Q: The target is the endoribonuclease YbeY from Candidatus Uhrbacteria: MLKADWSNSPLSEKSQMEILREVSLILKIKKDLLVSLAFVSPAIIKKLNGNYRGKDKVTDVLSFPFINVDNLVGEVLVCLEQAKKQAEEFQHSLEEEITILLVHGLIHLFGFDHLKKLEAEKMFALQKKVLKKLDIDWEIPEAG

The starting binder is a nanobody: EVQLVESGGGLVQAGGSLRLSCVASGIVDGDFPVAWYRQPPGNERDWVATILITRTVYADSVKGRFTVSRDNAKNTLYLQMNSLEPEDTATYYCWDNRNRIWGQGTLVTVSS

Co-folded model of the target and the binder:
């Protein structure tokens, strides 16, 4: 099962546990693995996006996988302010948007790369299955 | 090219302290995860601690005794080791997660 250390989370403990449980089940995680989950400012995530991905702009979620430690998967950072904007744009609740971003970030830590078509299709199918278990009807983004 | 050089190892009596340094040469981004590992004589390399973006995580065996810190201006990772025990005897390595590079190691020997 995924275990998490949370920083600055606006989610209830129940929501936090449900997200971790459903992601653990779909990824078939059989041992305890630790992940760090944090909500950060636009300034912080912009700096990290520039340093990590070469893009000097705000983004919604970043995943930092850690290699060589079997029990520590990595860190997922969500920009709360960007999530607020996207929740309004997509006409769903902030909690739903945060859940979507967290599930995406968690699945990404396990090596899925949405930039390649076949990996993207598998990643999005997993994401949709998890989100449906969390009562979120999410539509896979279309290419184009 | 990035290279990592550990230093500060040596012989210390149980209950003592040491501070290890890991200096990175080349381009190092201090905002990415870095870690300390150790390899006891005749054993596999064990994880000690990791500096993630928003927190530091420690192995249970070192919690409360070891502290990791980073000085980004000097491209240096530190491991402060207190209350050392003979079981802490090992070669200590730093790991750069982004570049997938190990340091050369520094030997710590804790005598009873």
């Amino acid at each position: 099962m995924l275990k998490a250390d949370w920083s600055n989370s606006p989610l209830s403990e129940k929501s936090q546990m449900e997200i971790l449980r459903e992601v653990s089940l779909i990824l078939k995680i059989k041992k305890d693995l630790l992940v760090s989950l944090a909500f950060v400012s636009p300034a912080i995530i912009k700096k990290l996006n520039g340093n990590y991905r070469g893009k000097d702009k705000v983004t919604d979620v970043l995943s930092f996988p850690f290699i060589n430690v079997d029990n520590l998967v990595g860190e997922v950072l969500v920009c709360l302010e960007q999530a607020k904007k996207q929740a309004e744009e997509f006409q769903h609740s902030l909690e739903e948007e945060i859940t979507i971003l967290l599930v995406h970030g968690l699945i990404h830590l396990f090596g899925f790369d949405h930039l390649k078509k076949l990996e993207a299709e598998k990643m999005f199918a997993l994401q949709k299955k998890v989100l449906k278990k969390l009562d979120i009807d999410w539509e896979i983004p279309e290419a184009g | 090219e990035v290279q990592l050089v550990e230093s500060g190892g040596g012989l210390v009596q149980a209950g003592g302290s040491l501070r290890l340094s890991c200096v990175a040469s080349g381009i190092v981004d201090g905002d990415f995860p870095v870690a300390w590992y150790r390899q006891p004589p005749g054993n596999e390399r064990d994880w000690v601690a990791t500096i993630l973006i928003t927190r530091t995580v420690y192995a249970d065996s070192v919690k409360g005794r070891f502290t990791v810190s980073r000085d980004n201006a000097k491209n240096t990772l530190y491991l402060q080791m207190n209350s050392l025990e003979p079981e802490d005897t090992a070669t200590y390595y730093c790991w750069d997660n982004r570049n997938r590079i190990w340091g050369q190691g520094t030997l710590v020997t804790v005598s009873s």

Where do they meet?

A: Every structure and binding effect here is predicted by computer, not measured. Numbering runs sequentially along each chain. The binder's CDR1 faces a target helix bearing Leu48, Asn51 and Tyr52, and CDR2 lies against strands bearing Asp5, Ser36, Phe64 and Glu75. Residues from all three CDRs and the framework meet the target loop from Phe66 to Leu72.

Q: Is mutating the binder's valine 34 to arginine worthwhile for tighter binding?

A: Likely so, as predicted binding improves. Neither side chain at this CDR1 position keeps contact with the target. The binder's Leu52 gains a contact with target Glu75, but the cause of the improvement is unclear. This design becomes the parent sequence, the one to beat.

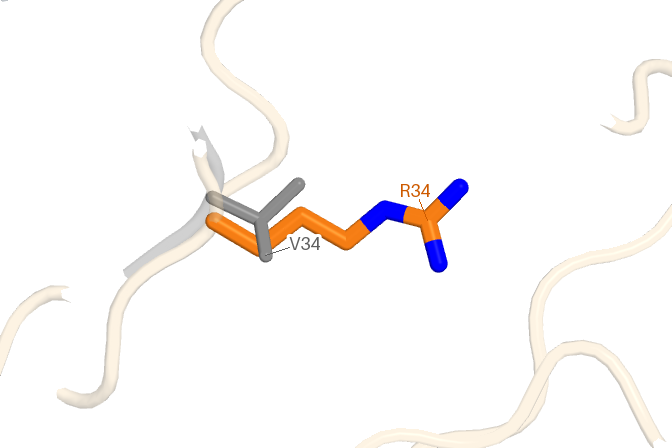
Valine 34 to arginine, with no target residue near enough to draw; close-ups show old side chains in gray, new ones in orange and target residues in blue. In every panel, a dashed line is a polar contact in that particular model; the text counts only contacts that most of the models share.

Q: Would binding suffer with aspartate 31 to asparagine, leucine 52 to methionine and isoleucine 53 to phenylalanine?

A: Yes, it is predicted to suffer. In CDR1, neutral Asn31 loses the salt bridge to target Lys47. In CDR2, Met52 adds target Ser36 and Phe66, while Phe53 trades side-chain contact with target Glu75 for Tyr52. No single mutation can be blamed, and none is kept.

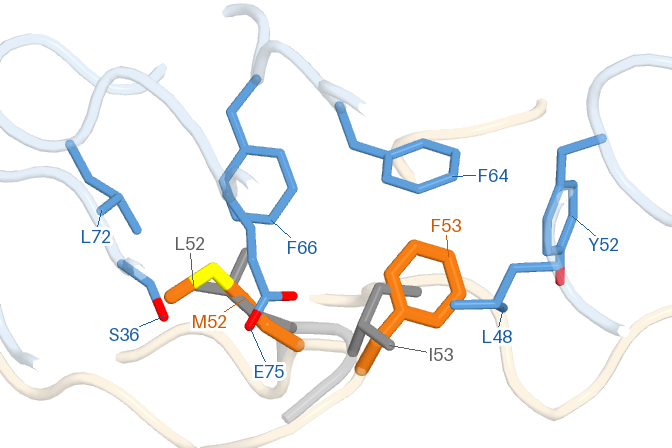
Isoleucine 53 to phenylalanine and leucine 52 to methionine, with target Leu48, Tyr52, Phe64, Phe66 and Glu75.

Q: Is arginine 98 to proline a gain or a loss?

A: A predicted loss. In CDR3, Arg98 only grazes target Asn51 and Tyr52, whereas proline rests against Tyr52, and the binder's Asp29 gains bonds to target Lys47 and Asn51. These added contacts do not explain the loss; proline may restrict the loop's backbone. Arginine stays.

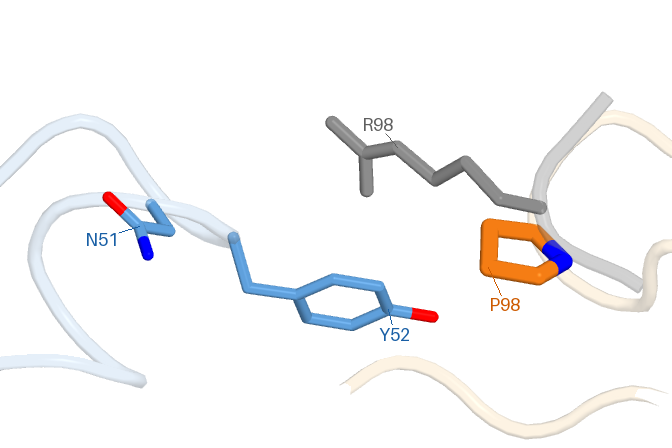
Arginine 98 to proline, with target Asn51 and Tyr52.

Q: What happens with threonine 50 to tyrosine?

A: Predicted binding goes down. Thr50 in CDR2 touches target Phe66 and Leu72, and tyrosine also reaches Val69. However, the binder's Trp47 loses Val69, and its Tyr37 and Phe32 lose packing against target Asn68 and Phe64, respectively. The ring probably crowds its neighbors, so threonine stays.

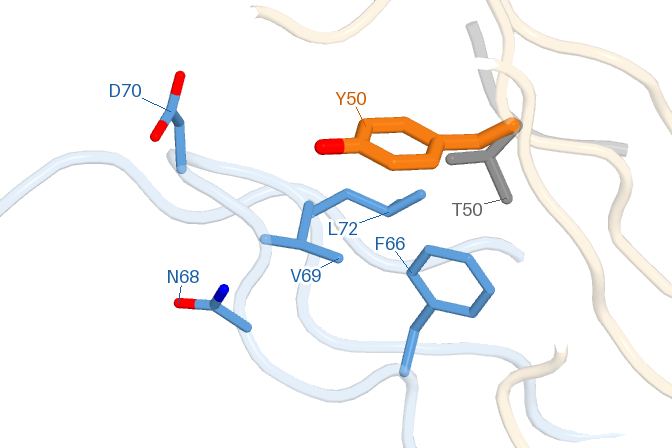
Threonine 50 to tyrosine, with target Phe66, Asn68, Val69 and Leu72.

Q: Explain what valine 57 to tyrosine does.

A: It enhances predicted binding. Val57 in CDR2 only brushes target Leu34. Tyrosine lies against target Asp5, Leu34 and Leu72 and hydrogen-bonds to Asp5. A ring with a polar tip seems to suit this mixed surface, even though the binder's Arg55 loses hydrogen bonds to target Asp5 and Ser36. Tyr57 joins Arg34 in the parent sequence.

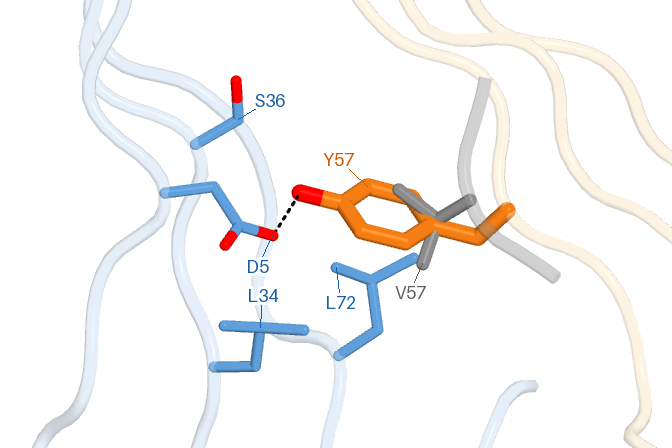
Valine 57 to tyrosine, with target Asp5, Leu34, Ser36 and Leu72.

Q: My colleague thinks aspartate 31 to isoleucine binds more poorly than the parent sequence. Is that true?

A: No, predicted binding is comparable. The salt bridge to target Lys47 gives way to a nonpolar contact with Leu48, and the binder's Trp95 loses target Ile67. The salt bridge appears replaceable, but with no gain, the mutation is not adopted.

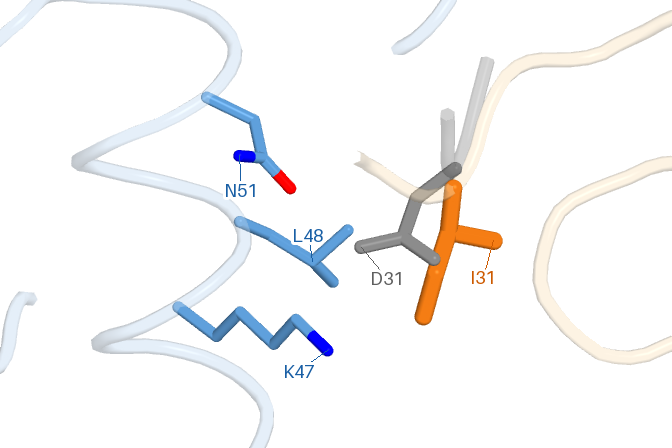
Aspartate 31 to isoleucine, with target Lys47, Leu48 and Asn51.

Q: Is a design with aspartate 31 to isoleucine, proline 33 to isoleucine and arginine 34 to methionine worth synthesizing?

A: Probably, since predicted binding improves. Ile31 gives up the salt bridge, and neither it nor Met34 holds a lasting target contact. Where Pro33 touches target Phe66, Ile33 reaches both Phe64 and Phe66. The binder's Arg98 also gains target Tyr52, while its Leu52 loses Phe66. Better cover of the two aromatic rings is a plausible cause, but Ile33 is not tested alone. All three mutations enter the parent sequence.

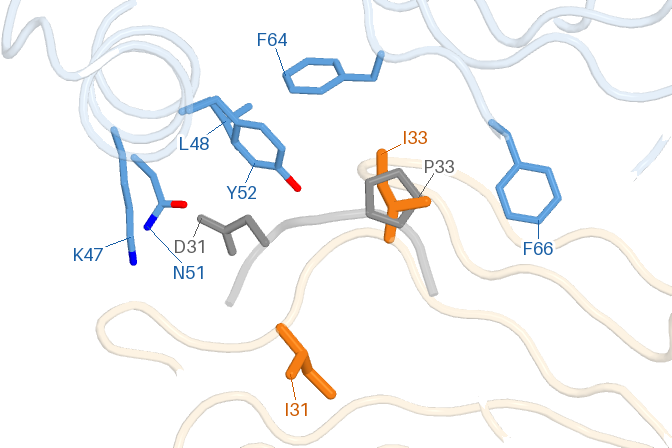
Proline 33 to isoleucine and aspartate 31 to isoleucine, with target Lys47, Leu48, Phe64 and Phe66.

Q: Would isoleucine 53 to tyrosine hurt binding?

A: Yes, in the prediction. Ile53 nestles among target Leu48, Phe64, Glu75 and Leu77. Tyrosine keeps the backbone hydrogen bond to Glu75 and reaches target Ile44, but loses its packing with Phe64 and Glu75. The long, flat ring seems to fit this largely nonpolar patch less well. Isoleucine stays.

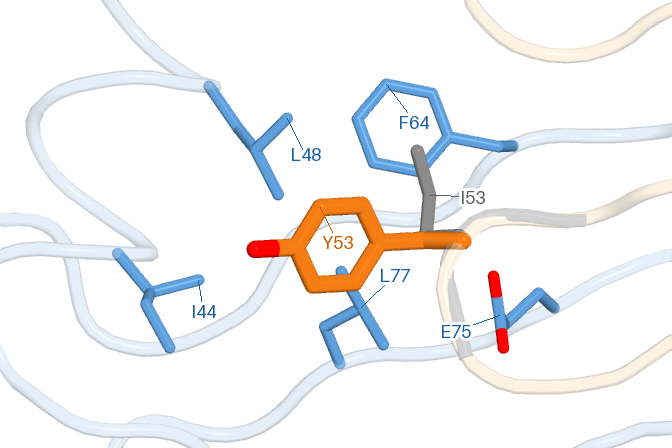
Isoleucine 53 to tyrosine, with target Ile44, Leu48, Phe64, Glu75 and Leu77.

Q: Does alanine 35 to threonine gain or lose?

A: It loses heavily in the prediction. The methyl group of Ala35, in CDR1, sits against target Phe66, and threonine fails to keep that contact. A larger, partly polar side chain may be unwelcome beside this ring. Alanine stays.

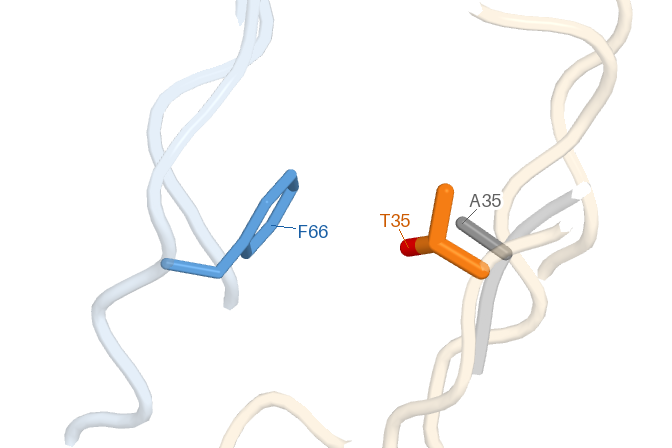
Alanine 35 to threonine, with target Phe66.

Q: What happens with aspartate 29 to tyrosine, isoleucine 53 to arginine and arginine 55 to histidine?

A: Predicted binding falls, and the binder docks differently. Position 29 moves from skimming target Asn51 to touching Ile44. Arg53 abandons isoleucine's patch and only brushes target Ser7. His55 hydrogen-bonds to target Asp5, replacing arginine's bonds to Trp6 and Ser7. A charge probably suits the nonpolar patch poorly, but the three effects cannot be separated. None is kept.

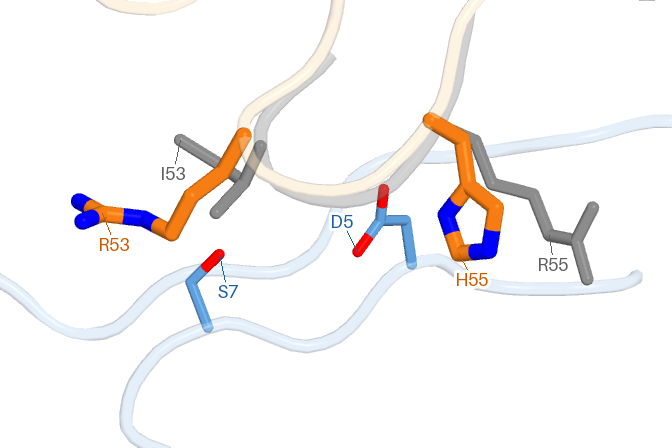
Isoleucine 53 to arginine and arginine 55 to histidine, with the old binder laid onto the new pose beside target Asp5 and Ser7.

Q: What does arginine 100 to valine do?

A: It leaves predicted binding about unchanged. Arg100 in CDR3 leans on target Ile67, which the shorter valine scarcely reaches. That contact seems to contribute little. The parent sequence keeps arginine.

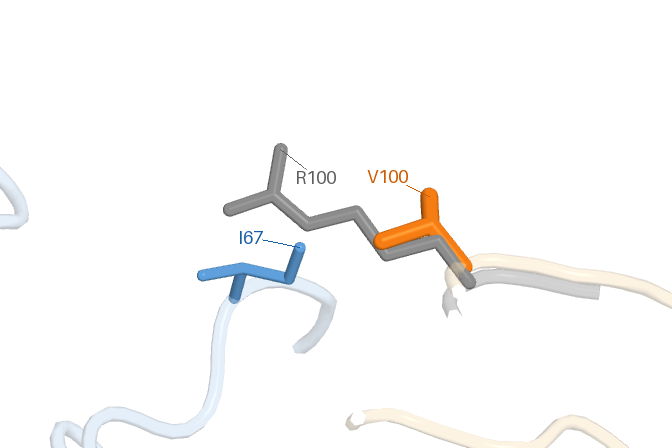
Arginine 100 to valine, with target Ile67.

Q: Is my colleague right that tyrosine 57 to proline weakens binding?

A: Yes, predicted binding is far weaker. Proline retains only target Leu72, losing Asp5, Leu34 and Ser36. The binder's Arg55 regains target Ser36 but loses its bond to the Trp6 backbone. Besides removing the ring and hydroxyl, proline may distort the binder's backbone. Tyrosine stays.

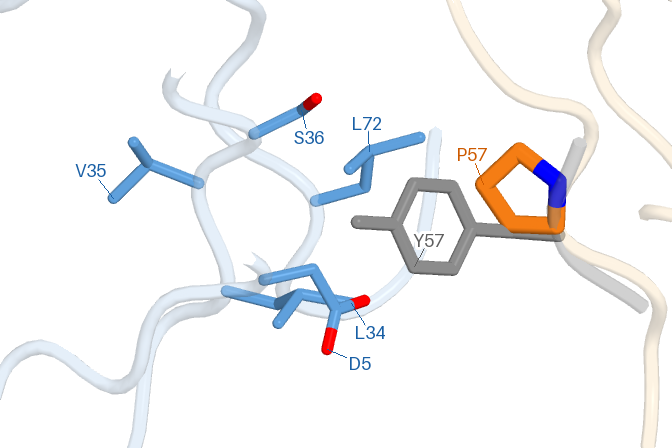
Tyrosine 57 to proline, with target Asp5, Leu34, Ser36 and Leu72.

Q: Is it worth making phenylalanine 32 to methionine, alanine 35 to serine and asparagine 97 to valine together?

A: No, predicted binding is much worse. Phe32 covers target Leu48, Asn51 and Tyr52, while methionine only grazes Tyr52. Ser35 loses target Phe66, as threonine does. Val97 still touches Phe66, but its side chain cannot make asparagine's hydrogen bonds to the backbone of target Pro65 and Ile67. Any of these losses could matter, and the parent sequence stands.

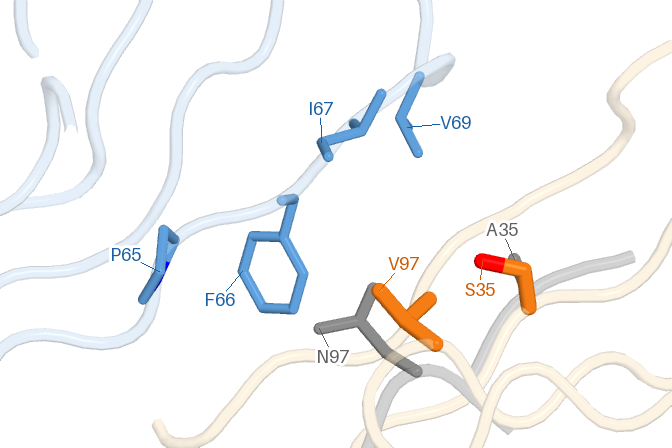
Asparagine 97 to valine and alanine 35 to serine, with target Pro65, Phe66 and Ile67.

Q: Would binding suffer with tyrosine 57 to alanine?

A: Yes, the prediction is weaker. Alanine hardly reaches target Leu72 and loses Asp5, Leu34 and Ser36. Alongside the valine and proline results, this suggests that tyrosine's reach and hydroxyl are useful, though it does not separate the two. Tyrosine stays.

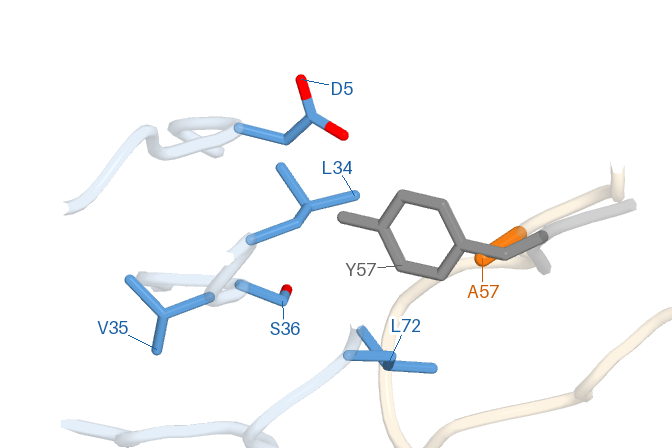
Tyrosine 57 to alanine, with target Asp5, Leu34, Ser36 and Leu72.

Q: Is isoleucine 53 to methionine a gain or a loss?

A: A predicted loss. Methionine keeps all of isoleucine's partners and adds target Tyr52, so the contacts do not account for it. A compact, branched side chain may fit better than a flexible one, consistent with every replacement here faring worse, alone or in combination. Isoleucine stays.

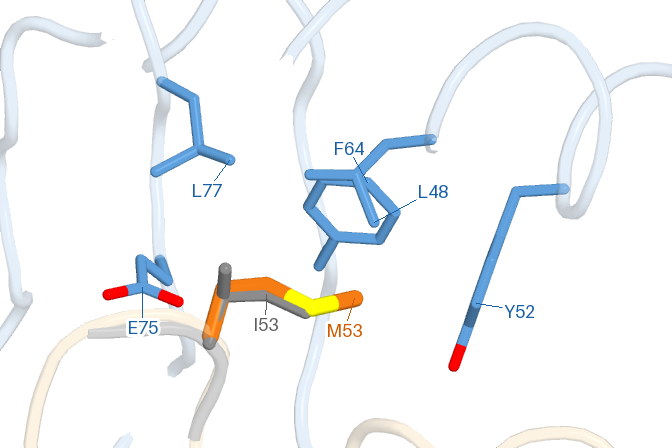
Isoleucine 53 to methionine, with target Leu48, Tyr52, Phe64, Glu75 and Leu77.

Q: What happens with leucine 52 to isoleucine?

A: Predicted binding drops. The residue keeps target Glu75 but swaps Leu72 for Phe66. The binder's Ala35 and Thr50 both lose Phe66, and Thr50 also loses Leu72. Branching nearer the backbone probably disturbs this shared packing, so leucine stays.

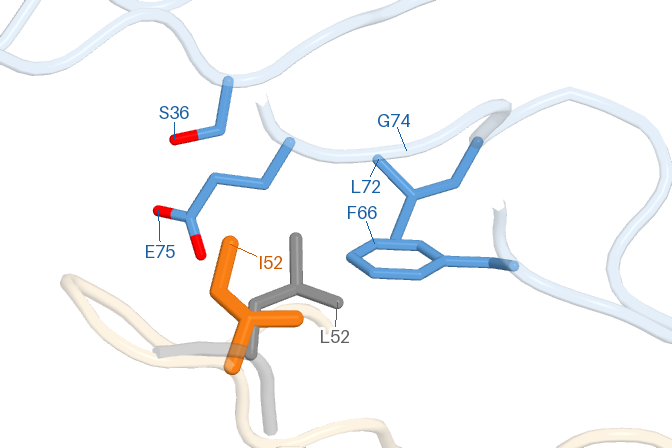
Leucine 52 to isoleucine, with target Phe66, Leu72 and Glu75.

Q: Which design is best overall?

A: The one carrying aspartate 31 to isoleucine, proline 33 to isoleucine, valine 34 to methionine and valine 57 to tyrosine. It is predicted to bind far better than the start, with a confidently modelled interface.

Its sequence is: EVQLVESGGGLVQAGGSLRLSCVASGIVDGIFIMAWYRQPPGNERDWVATILITRTYYADSVKGRFTVSRDNAKNTLYLQMNSLEPEDTATYYCWDNRNRIWGQGTLVTVSS

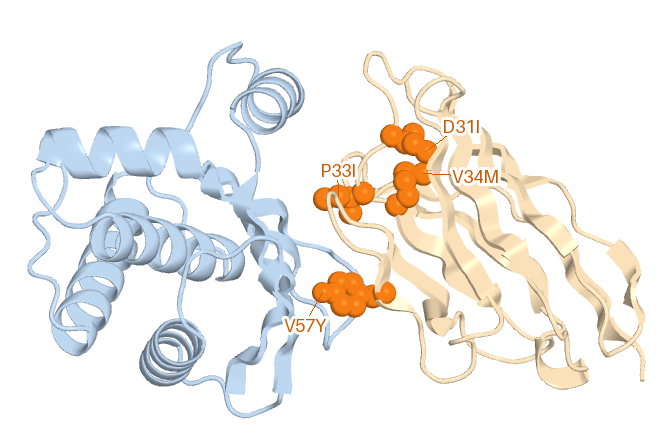
The final complex, with the target in pale blue, the binder in pale orange and side chains that differ from the start as orange spheres.

Q: What does this target want from a binder?

A: The predictions favor a close fit around target Phe64, Phe66 and Leu72, supplied by the binder's Ile33, tiny Ala35, compact Thr50 and Leu52. They favor branched, nonpolar Ile53 against target Leu48, Phe64 and Leu77, and Tyr57 spanning target Leu34 and Leu72 while hydrogen-bonding to Asp5.

The best model also keeps aromatic Phe32 against the target helix, Asn97 bonded to the target backbone and Arg55 bonded to target Trp6 and Ser7, though these are only changed in combinations. Binder positions 31 and 100 tolerate losing their charge.

The predictions argue against a hydroxyl side chain at binder position 35, a bulky ring at 50, isoleucine at 52, longer or aromatic residues at 53, small residues at 57, and proline at 57 or 98. Touching more target residues is not enough, especially when neighboring binder residues lose their own contacts.